Varying a nanobody against an Akkermansia Panacea domain-containing protein

The nanobody covered a mostly helical surface of its target, a Panacea domain-containing protein from Akkermansia, where leucines, methionine and aromatic rings lay among polar and charged side chains. All structures and binding effects described here were computed, and none was measured.

Target sequence: MCKIEYRTYSIAAVANGILDEARKRNLSVTNLKIQKLAYFVQGFALKRLEHPLFTEEIQAWTYGPVIPALYKKLKHFGSTPITGCLESPDSITDDEEAKNVIKEVMDKLGRLSAPQLVELSHQDKSPWAAAWKKERYSRIPLWQMAIYFKDMLSPITACNNE

Starting nanobody, 123 residues: QVKLEESGGGSVQAGGSLRLSCAASGHLFDVVIMGWFRQVPGKEREGVARILPETGLKWYADSVRDRFTISQDNAKNTVYLQMNSLKLEDTAIYYCTLKQLSSNFFVPSYEVWGQGTQVTVSS

Predicted starting complex, target first:
């Protein structure tokens, strides 16, 4: 991966970006569903931007990837749809590249149900499957995600470092 | 009940091309994943290419990326695997697969496999 100056955001800012796009599309999002969408946002970012959007840990749980820091912020909703915005120290609203990644995820995956997103995350040789095989609740490392999503998505612009 | 009709296999010299087809019929869920696995006798099956027809998202094994292309018809019931620049190591039985993705945790997702199509690459 090329070394580029890049910006990361709190997971709350990324989640707010996902919720903003969900509202525009009239899509209902639960805690379970946003965990999967945020996982895919990170994966798409690693391919499209060649850097992560957030640094909070992603773990392999029974029902797919989970970001425990985000899970804790949303647990009071239980299984009901998330309403409002999360408190966040930062915002992605002025970052068109980050917003475009979130838009692509929501265009392609936003209409899938949480069970369908779980099944998608469980694909053979996925980052979830590799982490789950080692140990339950283990970290899903960014380098595995970068490899996997390189194969999943269309080629990106090559680095200009000849 | 979902059925997969496979076609397009055969023999070709190294460097040549083949195109596999897989047509799905029966009661399809709203969201499915279609694709191919391949198996060399005595080895484990390996994923080759997959597509999520609803979105056009595609996955390729690293060994076939840039040489193989998965695509779908307009009805999204038939997928194609275009195999270019074939190598001896691409010789295998290719299985079309379809995974029905349930929208409900109480109804299991399940996968259907085709009968397999032999692809043989010779020097």
């Amino acid at each position: 991966m090329c070394k580029i100056e890049y910006r990361t955001y709190s997971i709350a800012a990324v989640a707010n970006g996902i919720l903003d796009e969900a509202r525009k599309r009239n899509l209902s999002v639960t805690n379970l569903k946003i965990q999967k969408l945020a996982y895919f946002v990170q994966g798409f970012a690693l391919k499209r931007l060649e850097h992560p959007l957030f640094t909070e840990e992603i773990q392999a749980w029974t029902y797919g990837p989970v970001i425990p820091a985000l899970y804790k912020k949303l647990k009071h909703f239980g299984s009901t749809p998330i309403t409002g915005c999360l408190e966040s120290p930062d915002s992605i609203t002025d970052d068109e590249e980050a917003k475009n990644v979130i838009k692509e995820v929501m265009d392609k995956l936003g209409r899938l149900s949480a069970p369908q997103l779980v099944e998608l995350s469980h694909q053979d040789k996925s980052p979830w499957a590799a982490a789950w095989k080692k140990e339950r609740y283990s970290r899903i490392p960014l380098w595995q995600m970068a490899i996997y999503f390189k194969d999943m998505l269309s080629p990106i612009t090559a680095c200009n470092n000849e | 009940q979902v059925k997969l009709e496979e076609s397009g296999g055969g023999s070709v010299q190294a460097g040549g091309s083949l195109r596999l087809s897989c047509a799905a019929s029966g009661h399809l869920f709203d969201v499915v994943i279609m694709g191919w696995f391949r198996q060399v006798p005595g080895k484990e099956r390996e994923g080759v290419a997959r597509i999520l027809p609803e979105t056009g998202l595609k996955w390729y094994a690293d060994s076939v990326r840039d040489r193989f292309t998965i695509s779908q018809d307009n009805a999204k019931n038939t997928v194609y695997l275009q195999m270019n620049s074939l190598k001896l190591e691409d010789t295998a039985i290719y299985y079309c697969t379809l995974k029905q993705l349930s929208s409900n945790f109480f109804v299991p997702s399940y996968e259907v496999w085709g009968q397999g199509t032999q692809v043989t690459v010779s020097s």

Numbering runs sequentially along each chain and follows no antibody scheme. Swaps are always in the nanobody, and target residues are identified as such. Each variant was made from the best design so far, the incumbent, and compared with it. Its swaps were carried forward only if it outperformed that design.

1. The CDR2 swap Leu57→His underperformed the starting design in silico by a wide margin. Leucine had nestled against the target's Phe44, Lys108, Leu109 and Met152, whereas the variant could not be placed reliably on the target. Histidine's polar ring probably suited this largely hydrophobic patch poorly.

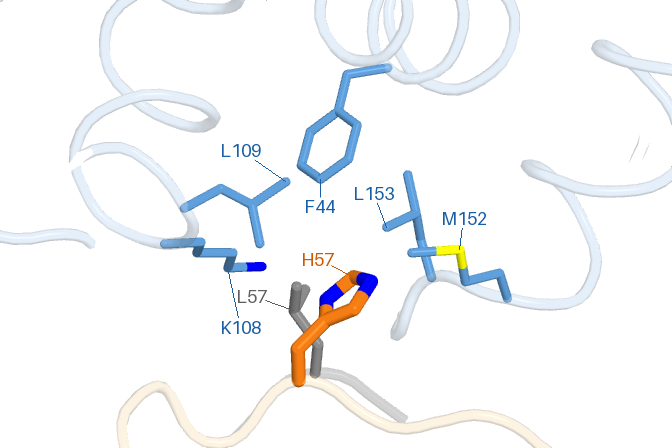
Leu57→His is shown near the target's Phe44, Lys108, Leu109 and Met152, with the old side chain gray, the new one orange and target residues blue. Here and below, any dashes link polar atoms that lie close in one sampled model; only those that persist from model to model count as bonds in the text.

2. Val107→Ile, in CDR3, performed about level with the incumbent in silico and was not kept. Neither side chain touched the target consistently, so the extra carbon had little to act on. Leu57 lost its contact with the target's Met152, at no evident cost.

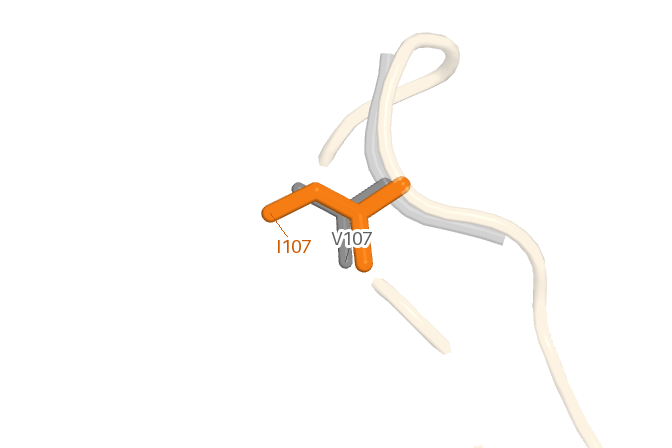
Val107→Ile is shown with no target residue close enough to draw.

3. Combining Leu57→Tyr, Leu101→Val and Ser103→Thr gave a variant that greatly underperformed in silico. No dependable complex emerged. Tyrosine brought a hydroxyl to the hydrophobic site at position 57, while valine shortened a CDR3 residue that had leaned on the target's Glu119 and hydrogen-bonded through the backbone to its Gln116. Ser103 had been peripheral, but no swap could be singled out.

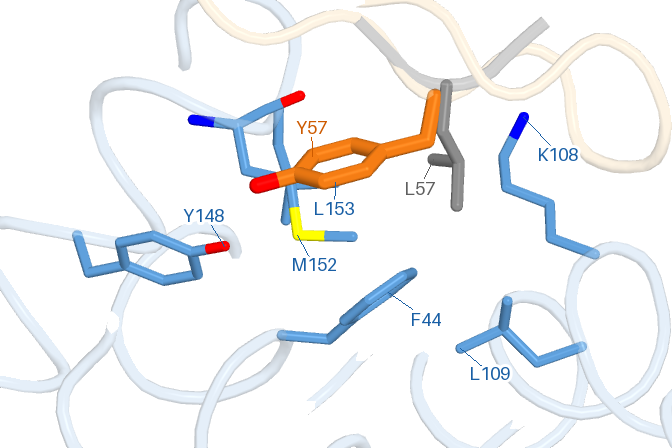
Leu57→Tyr is laid onto the earlier pose, near the target's Phe44, Lys108, Leu109 and Met152.

4. With Ile33→Leu, Leu57→Gly and Leu101→Glu, the nanobody again underperformed heavily in silico. Its position on the target was left uncertain. Glycine removed the side chain that had met the target's Phe44 patch, and glutamate risked repelling the target's Glu119. Either seemed a likelier cause than the mild change at Ile33, which had only grazed the target.

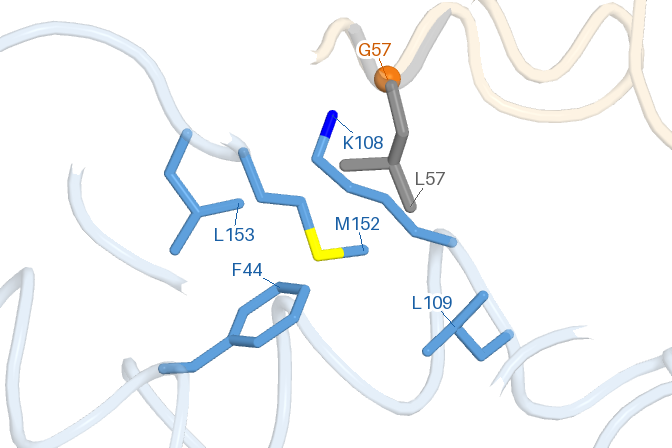
Leu57→Gly is laid onto the earlier pose, beside the target's Phe44, Lys108, Leu109 and Met152.

5. The variant carrying Ile33→Trp, Lys99→Arg and Ser109→His underperformed sharply in silico. It yielded no trustworthy arrangement of the two proteins. Lys99 had formed a salt bridge with the target's Glu119, and Ser109 had rested against that same residue. Arginine kept the charge, but all three replacements were larger, so crowding was a possible explanation.

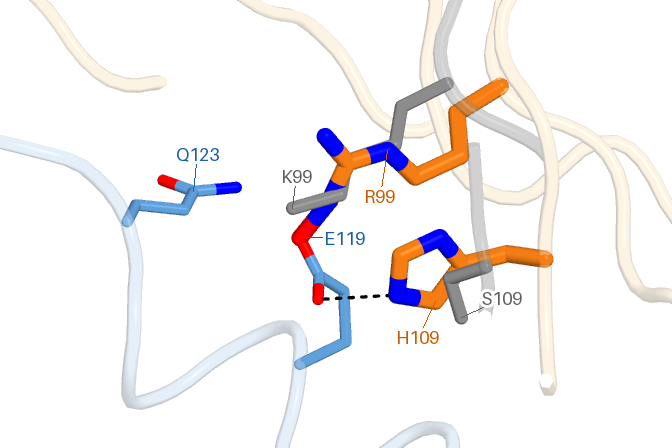
Lys99→Arg and Ser109→His are shown with the target's Glu119 and Gln123.

6. Leu52→Ile, Ser102→Gly and Ser109→Asp together underperformed in silico, clearly though less severely. Ile52 made firmer contact with the target's Leu120, but Trp59 lost its own contact there, and position 102 stayed marginal. Where serine had met the target's Glu119, aspartate now set one negative charge near another, a plausible contributor to the loss.

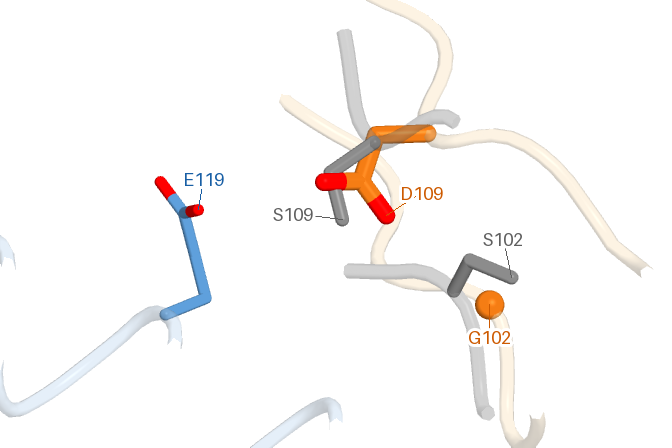
Ser102→Gly and Ser109→Asp are shown with the target's Glu119.

7. A variant with Ile33→Asn, Thr55→Glu and Trp59→Ile underperformed by a long way in silico. The prediction did not settle on a credible complex. Trp59 had spread across the target's Leu120, Tyr148 and Met152 and hydrogen-bonded to that tyrosine; isoleucine offered neither the broad ring nor the donor. Glutamate might have paired with the target's Lys108, Thr55's neighbor, but no benefit was visible in this combination.

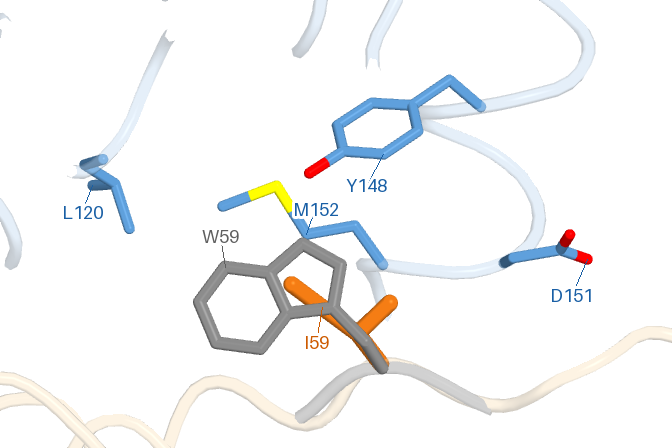
Trp59→Ile is laid onto the earlier pose, near the target's Leu120, Tyr148, Asp151 and Met152.

8. Lys58→Thr, Ser103→Pro and Asn104→Ser outperformed the incumbent in silico, and all three were carried forward. Ser103 had only skimmed the target's Ser113, Pro115 and Gln116, whereas Pro103 made a backbone hydrogen bond to that Ser113. Proline restricts the backbone and may have held CDR3 in a favorable shape. Positions 58 and 104 remained at the fringe, near the target's Asp151 and Pro115 respectively, and the credit belonged to the group.

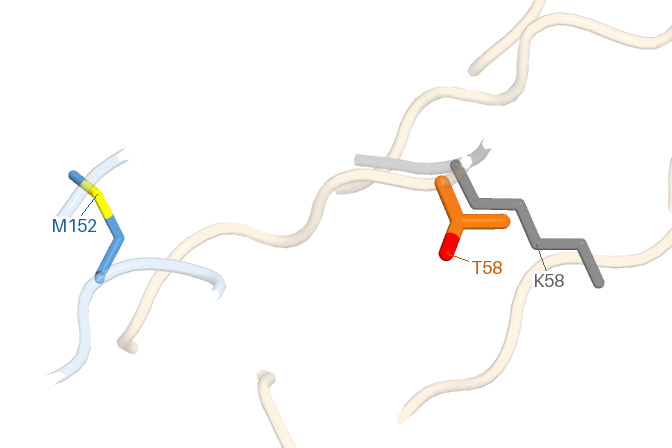
Lys58→Thr is shown beside the target's Met152.

9. Against the new incumbent, Arg50→Tyr, Ser102→Gly and Ser109→Asn underperformed substantially in silico. No convincing placement was found. Arg50, in CDR2, had hydrogen-bonded to the target's Gln123, a bond that a stiff tyrosine ring might not reproduce. Enlarging Ser109 beside the target's Glu119 or loosening the loop with glycine could also have mattered.

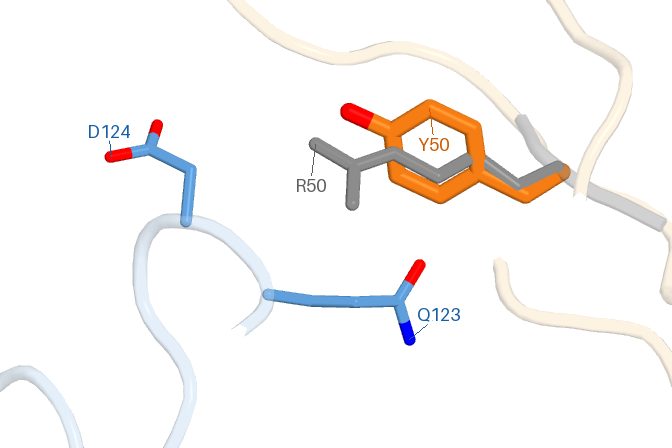
Arg50→Tyr is laid onto the earlier pose, near the target's Gln123 and Asp124.

10. Ile33→Thr came with Leu101→Glu and Ser102→Lys, and the result strongly underperformed in silico. The complex could not be modelled with confidence. Ile33 lay against the target's Gln123 in this incumbent, and threonine offered less nonpolar surface. As in variant 4, Glu101 would have put an acid beside the target's Glu119, though it was again one of several suspects.

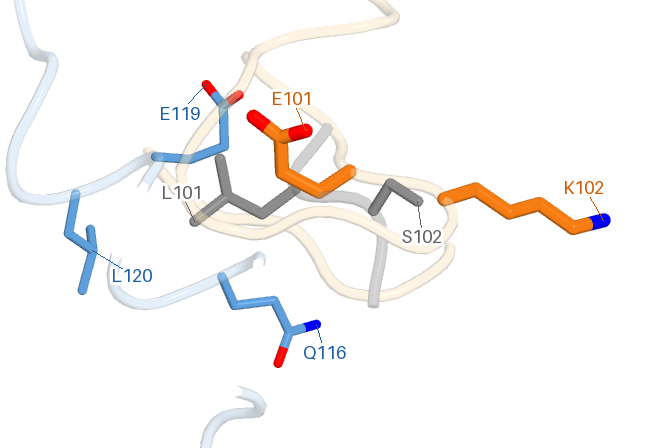
Leu101→Glu and Ser102→Lys are laid onto the earlier pose, near the target's Gln116, Glu119 and Leu120.

11. The set Glu54→Tyr, Ser104→Ala and Phe105→Tyr underperformed in silico by a large margin. Phe105 had fitted against the target's Leu32, Tyr63, Pro115 and Val118; tyrosine kept only Leu32 and Pro115. Its hydroxyl may have been hard to accommodate in this nonpolar niche. Position 54 stayed out of regular contact and position 104 stayed marginal, while Ser109 lost contact with the target's Glu119.

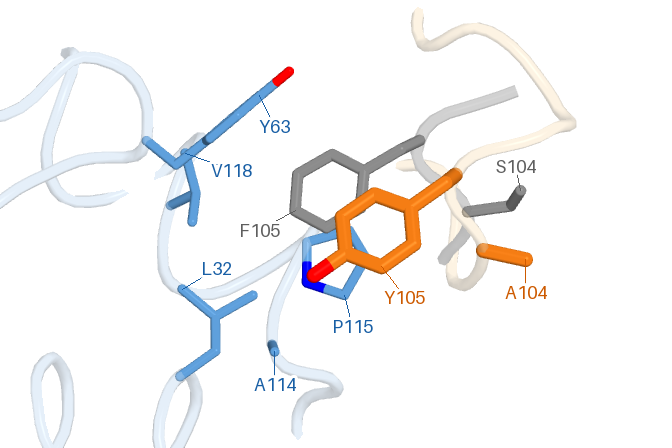
Phe105→Tyr and Ser104→Ala are shown with the target's Leu32, Tyr63, Pro115 and Val118.

12. Swapping in Leu101→Met, Pro103→Ala and Ser109→Arg led the design to underperform severely in silico. Methionine kept the backbone bond to the target's Gln116 and extended its packing to that residue and Leu120. However, Ala103 lacked proline's bond to the target's Ser113, and Arg109 did not engage its Glu119 despite the opposite charge. These losses may have outweighed the added contact.

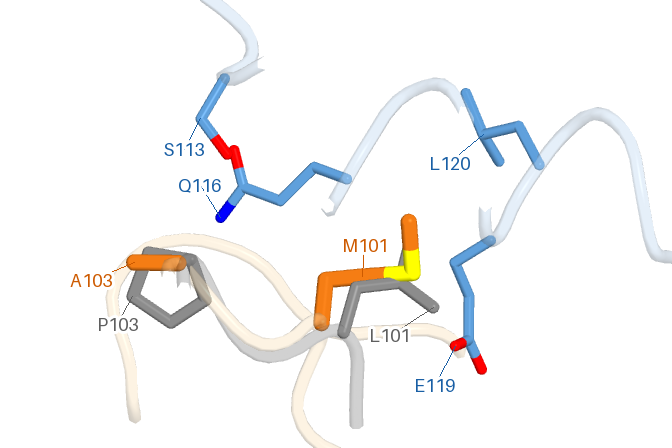
Leu101→Met and Pro103→Ala are shown with the target's Ser113, Gln116, Glu119 and Leu120.

13. Trp59→Met, Ser104→Val and Ser109→His jointly underperformed in silico, again by far. The variant had no reliable docked position. In this incumbent Trp59 rested on the target's Tyr148, and flexible methionine was probably a poor substitute for its flat ring. Histidine also added bulk near the target's Glu119, so the cause remained ambiguous.

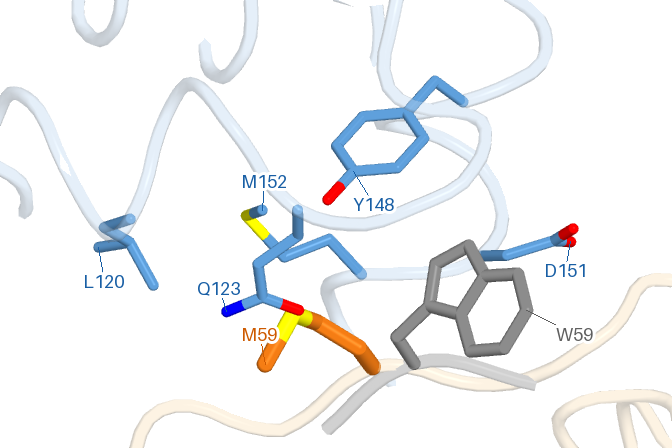
Trp59→Met is shown among the target's Leu120, Gln123, Tyr148, Asp151 and Met152.

14. When Thr58→Val, Leu101→Phe and Phe105→Tyr were combined, the variant greatly underperformed in silico. Val58 remained peripheral. Phe101 kept the backbone bond and reached the target's Leu120, which Leu52 ceased to contact. Tyr105 retained only the target's Pro115 from its niche, echoing variant 11 and strengthening the suspicion that a hydroxyl fitted badly there.

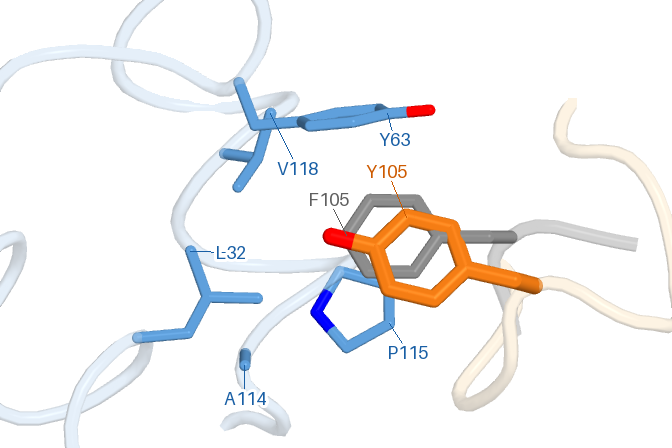
Phe105→Tyr is shown with the target's Leu32, Tyr63, Pro115 and Val118.

15. On its own, Ser104→Trp plainly underperformed in silico. Like serine, tryptophan only brushed the target's Pro115, so its bulk bought no new packing. Far along the interface, framework Arg65 lost its packing against the target's Asp151. The local contacts did not explain the decline.

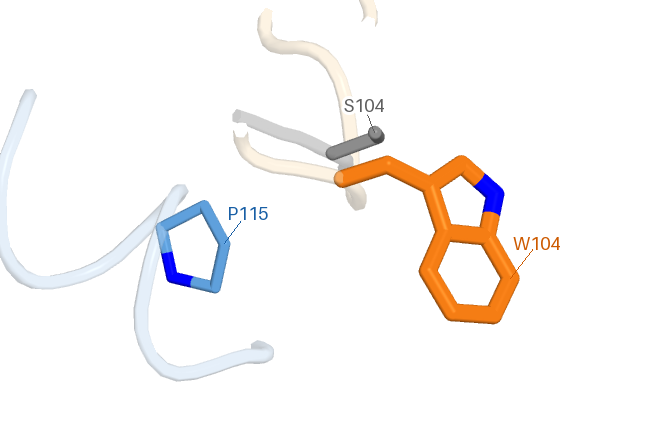
Ser104→Trp is shown beside the target's Pro115.

16. The single swap Arg50→Leu underperformed heavily in silico. Leucine could not donate arginine's hydrogen bond to the target's Gln123, and the variant gave no secure model of the complex. Together with variant 9, this suggested a need for arginine's reach, charge or hydrogen-bonding ability.

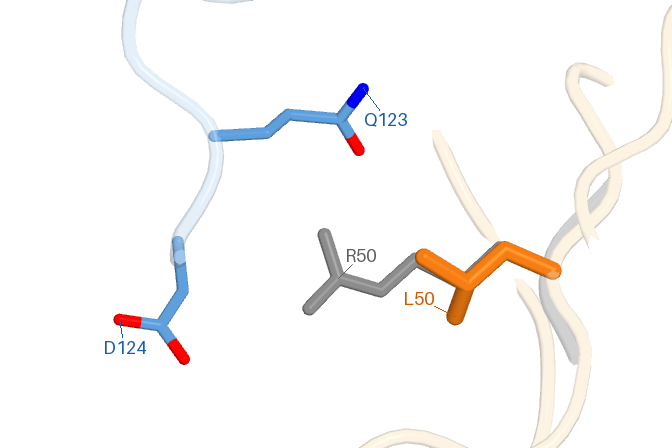
Arg50→Leu is laid onto the earlier pose, near the target's Gln123 and Asp124.

17. With Val31→His, Ile33→Leu and Leu57→Phe, the design clearly underperformed in silico. In CDR1, His31 kept valine's contacts with the target's Leu112 and Gln116, while position 33 shifted from its Gln123 to its Leu120. Phe57 added the target's Leu109 and Met152 to the Phe44 and Lys108 that leucine touched in this incumbent, but Ser109 lost the target's Glu119. The complex persisted, unlike with histidine, tyrosine or glycine at 57, consistent with a nonpolar preference there. The contacts left the loss largely unexplained.

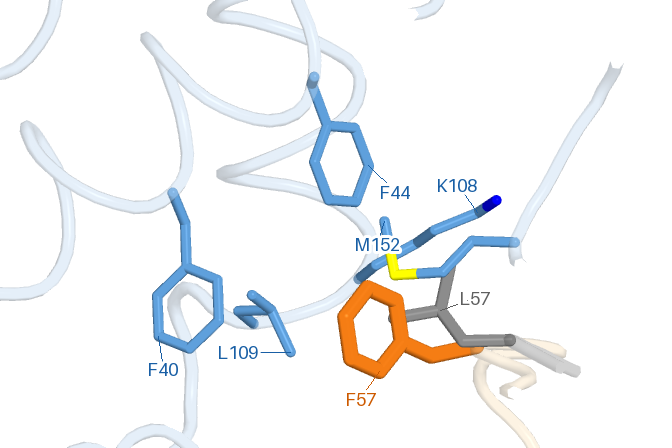
Leu57→Phe is shown with the target's Phe44, Lys108, Leu109 and Met152.

18. Thr55→Ser outperformed the incumbent in silico and was carried forward. Both side chains lay against the target's Lys108, so the contacts did not account for the gain. Removing threonine's methyl group may have let CDR2 settle more comfortably.

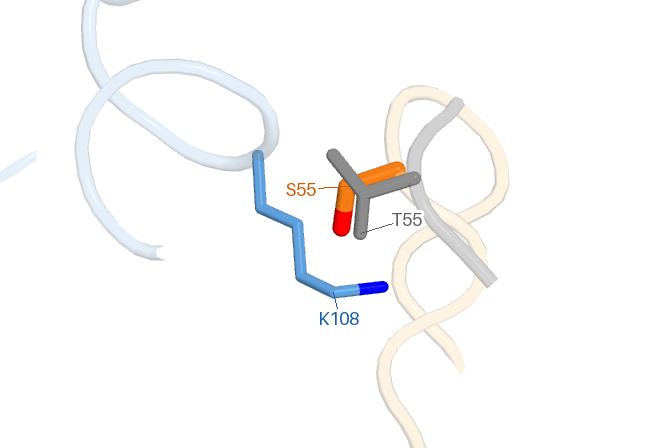
Thr55→Ser is shown beside the target's Lys108.

The best design overall was variant 18, carrying Thr55→Ser, Lys58→Thr, Ser103→Pro and Asn104→Ser. It far outperformed the starting nanobody in silico, although its predicted interface was only moderately confident.

Final sequence: QVKLEESGGGSVQAGGSLRLSCAASGHLFDVVIMGWFRQVPGKEREGVARILPESGLTWYADSVRDRFTISQDNAKNTVYLQMNSLKLEDTAIYYCTLKQLSPSFFVPSYEVWGQGTQVTVSS

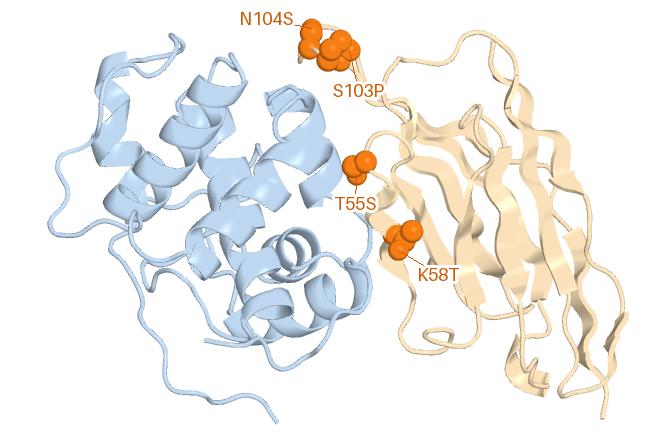
The whole final complex is shown with the target pale blue, the nanobody pale orange and side chains that differ from the start as orange spheres.

For this target, the predictions favored three nonpolar anchors: leucine at 57 against the target's Phe44, Leu109 and Met152; tryptophan at 59 across its Leu120, Tyr148 and Met152; and phenylalanine at 105 among its Leu32, Tyr63, Pro115 and Val118. Around these, the favored design paired Arg50 with the target's Gln123, Lys99 with its Glu119 and Arg65 with its Asp151. Leu101 and Pro103 made backbone bonds to the target's Gln116 and Ser113, and small serines sat at 55 and 109.

The predictions argued most directly against histidine at 57, leucine at 50 and tryptophan at 104, each tested alone. Combined swaps also cautioned against a hydroxyl at 105, losing the ring at 59, acids at 101 or 109 near the target's Glu119, and larger residues at 109. Extra contact alone did not secure a better predicted binder, and the favored changes were modest ones beside anchors that stayed intact.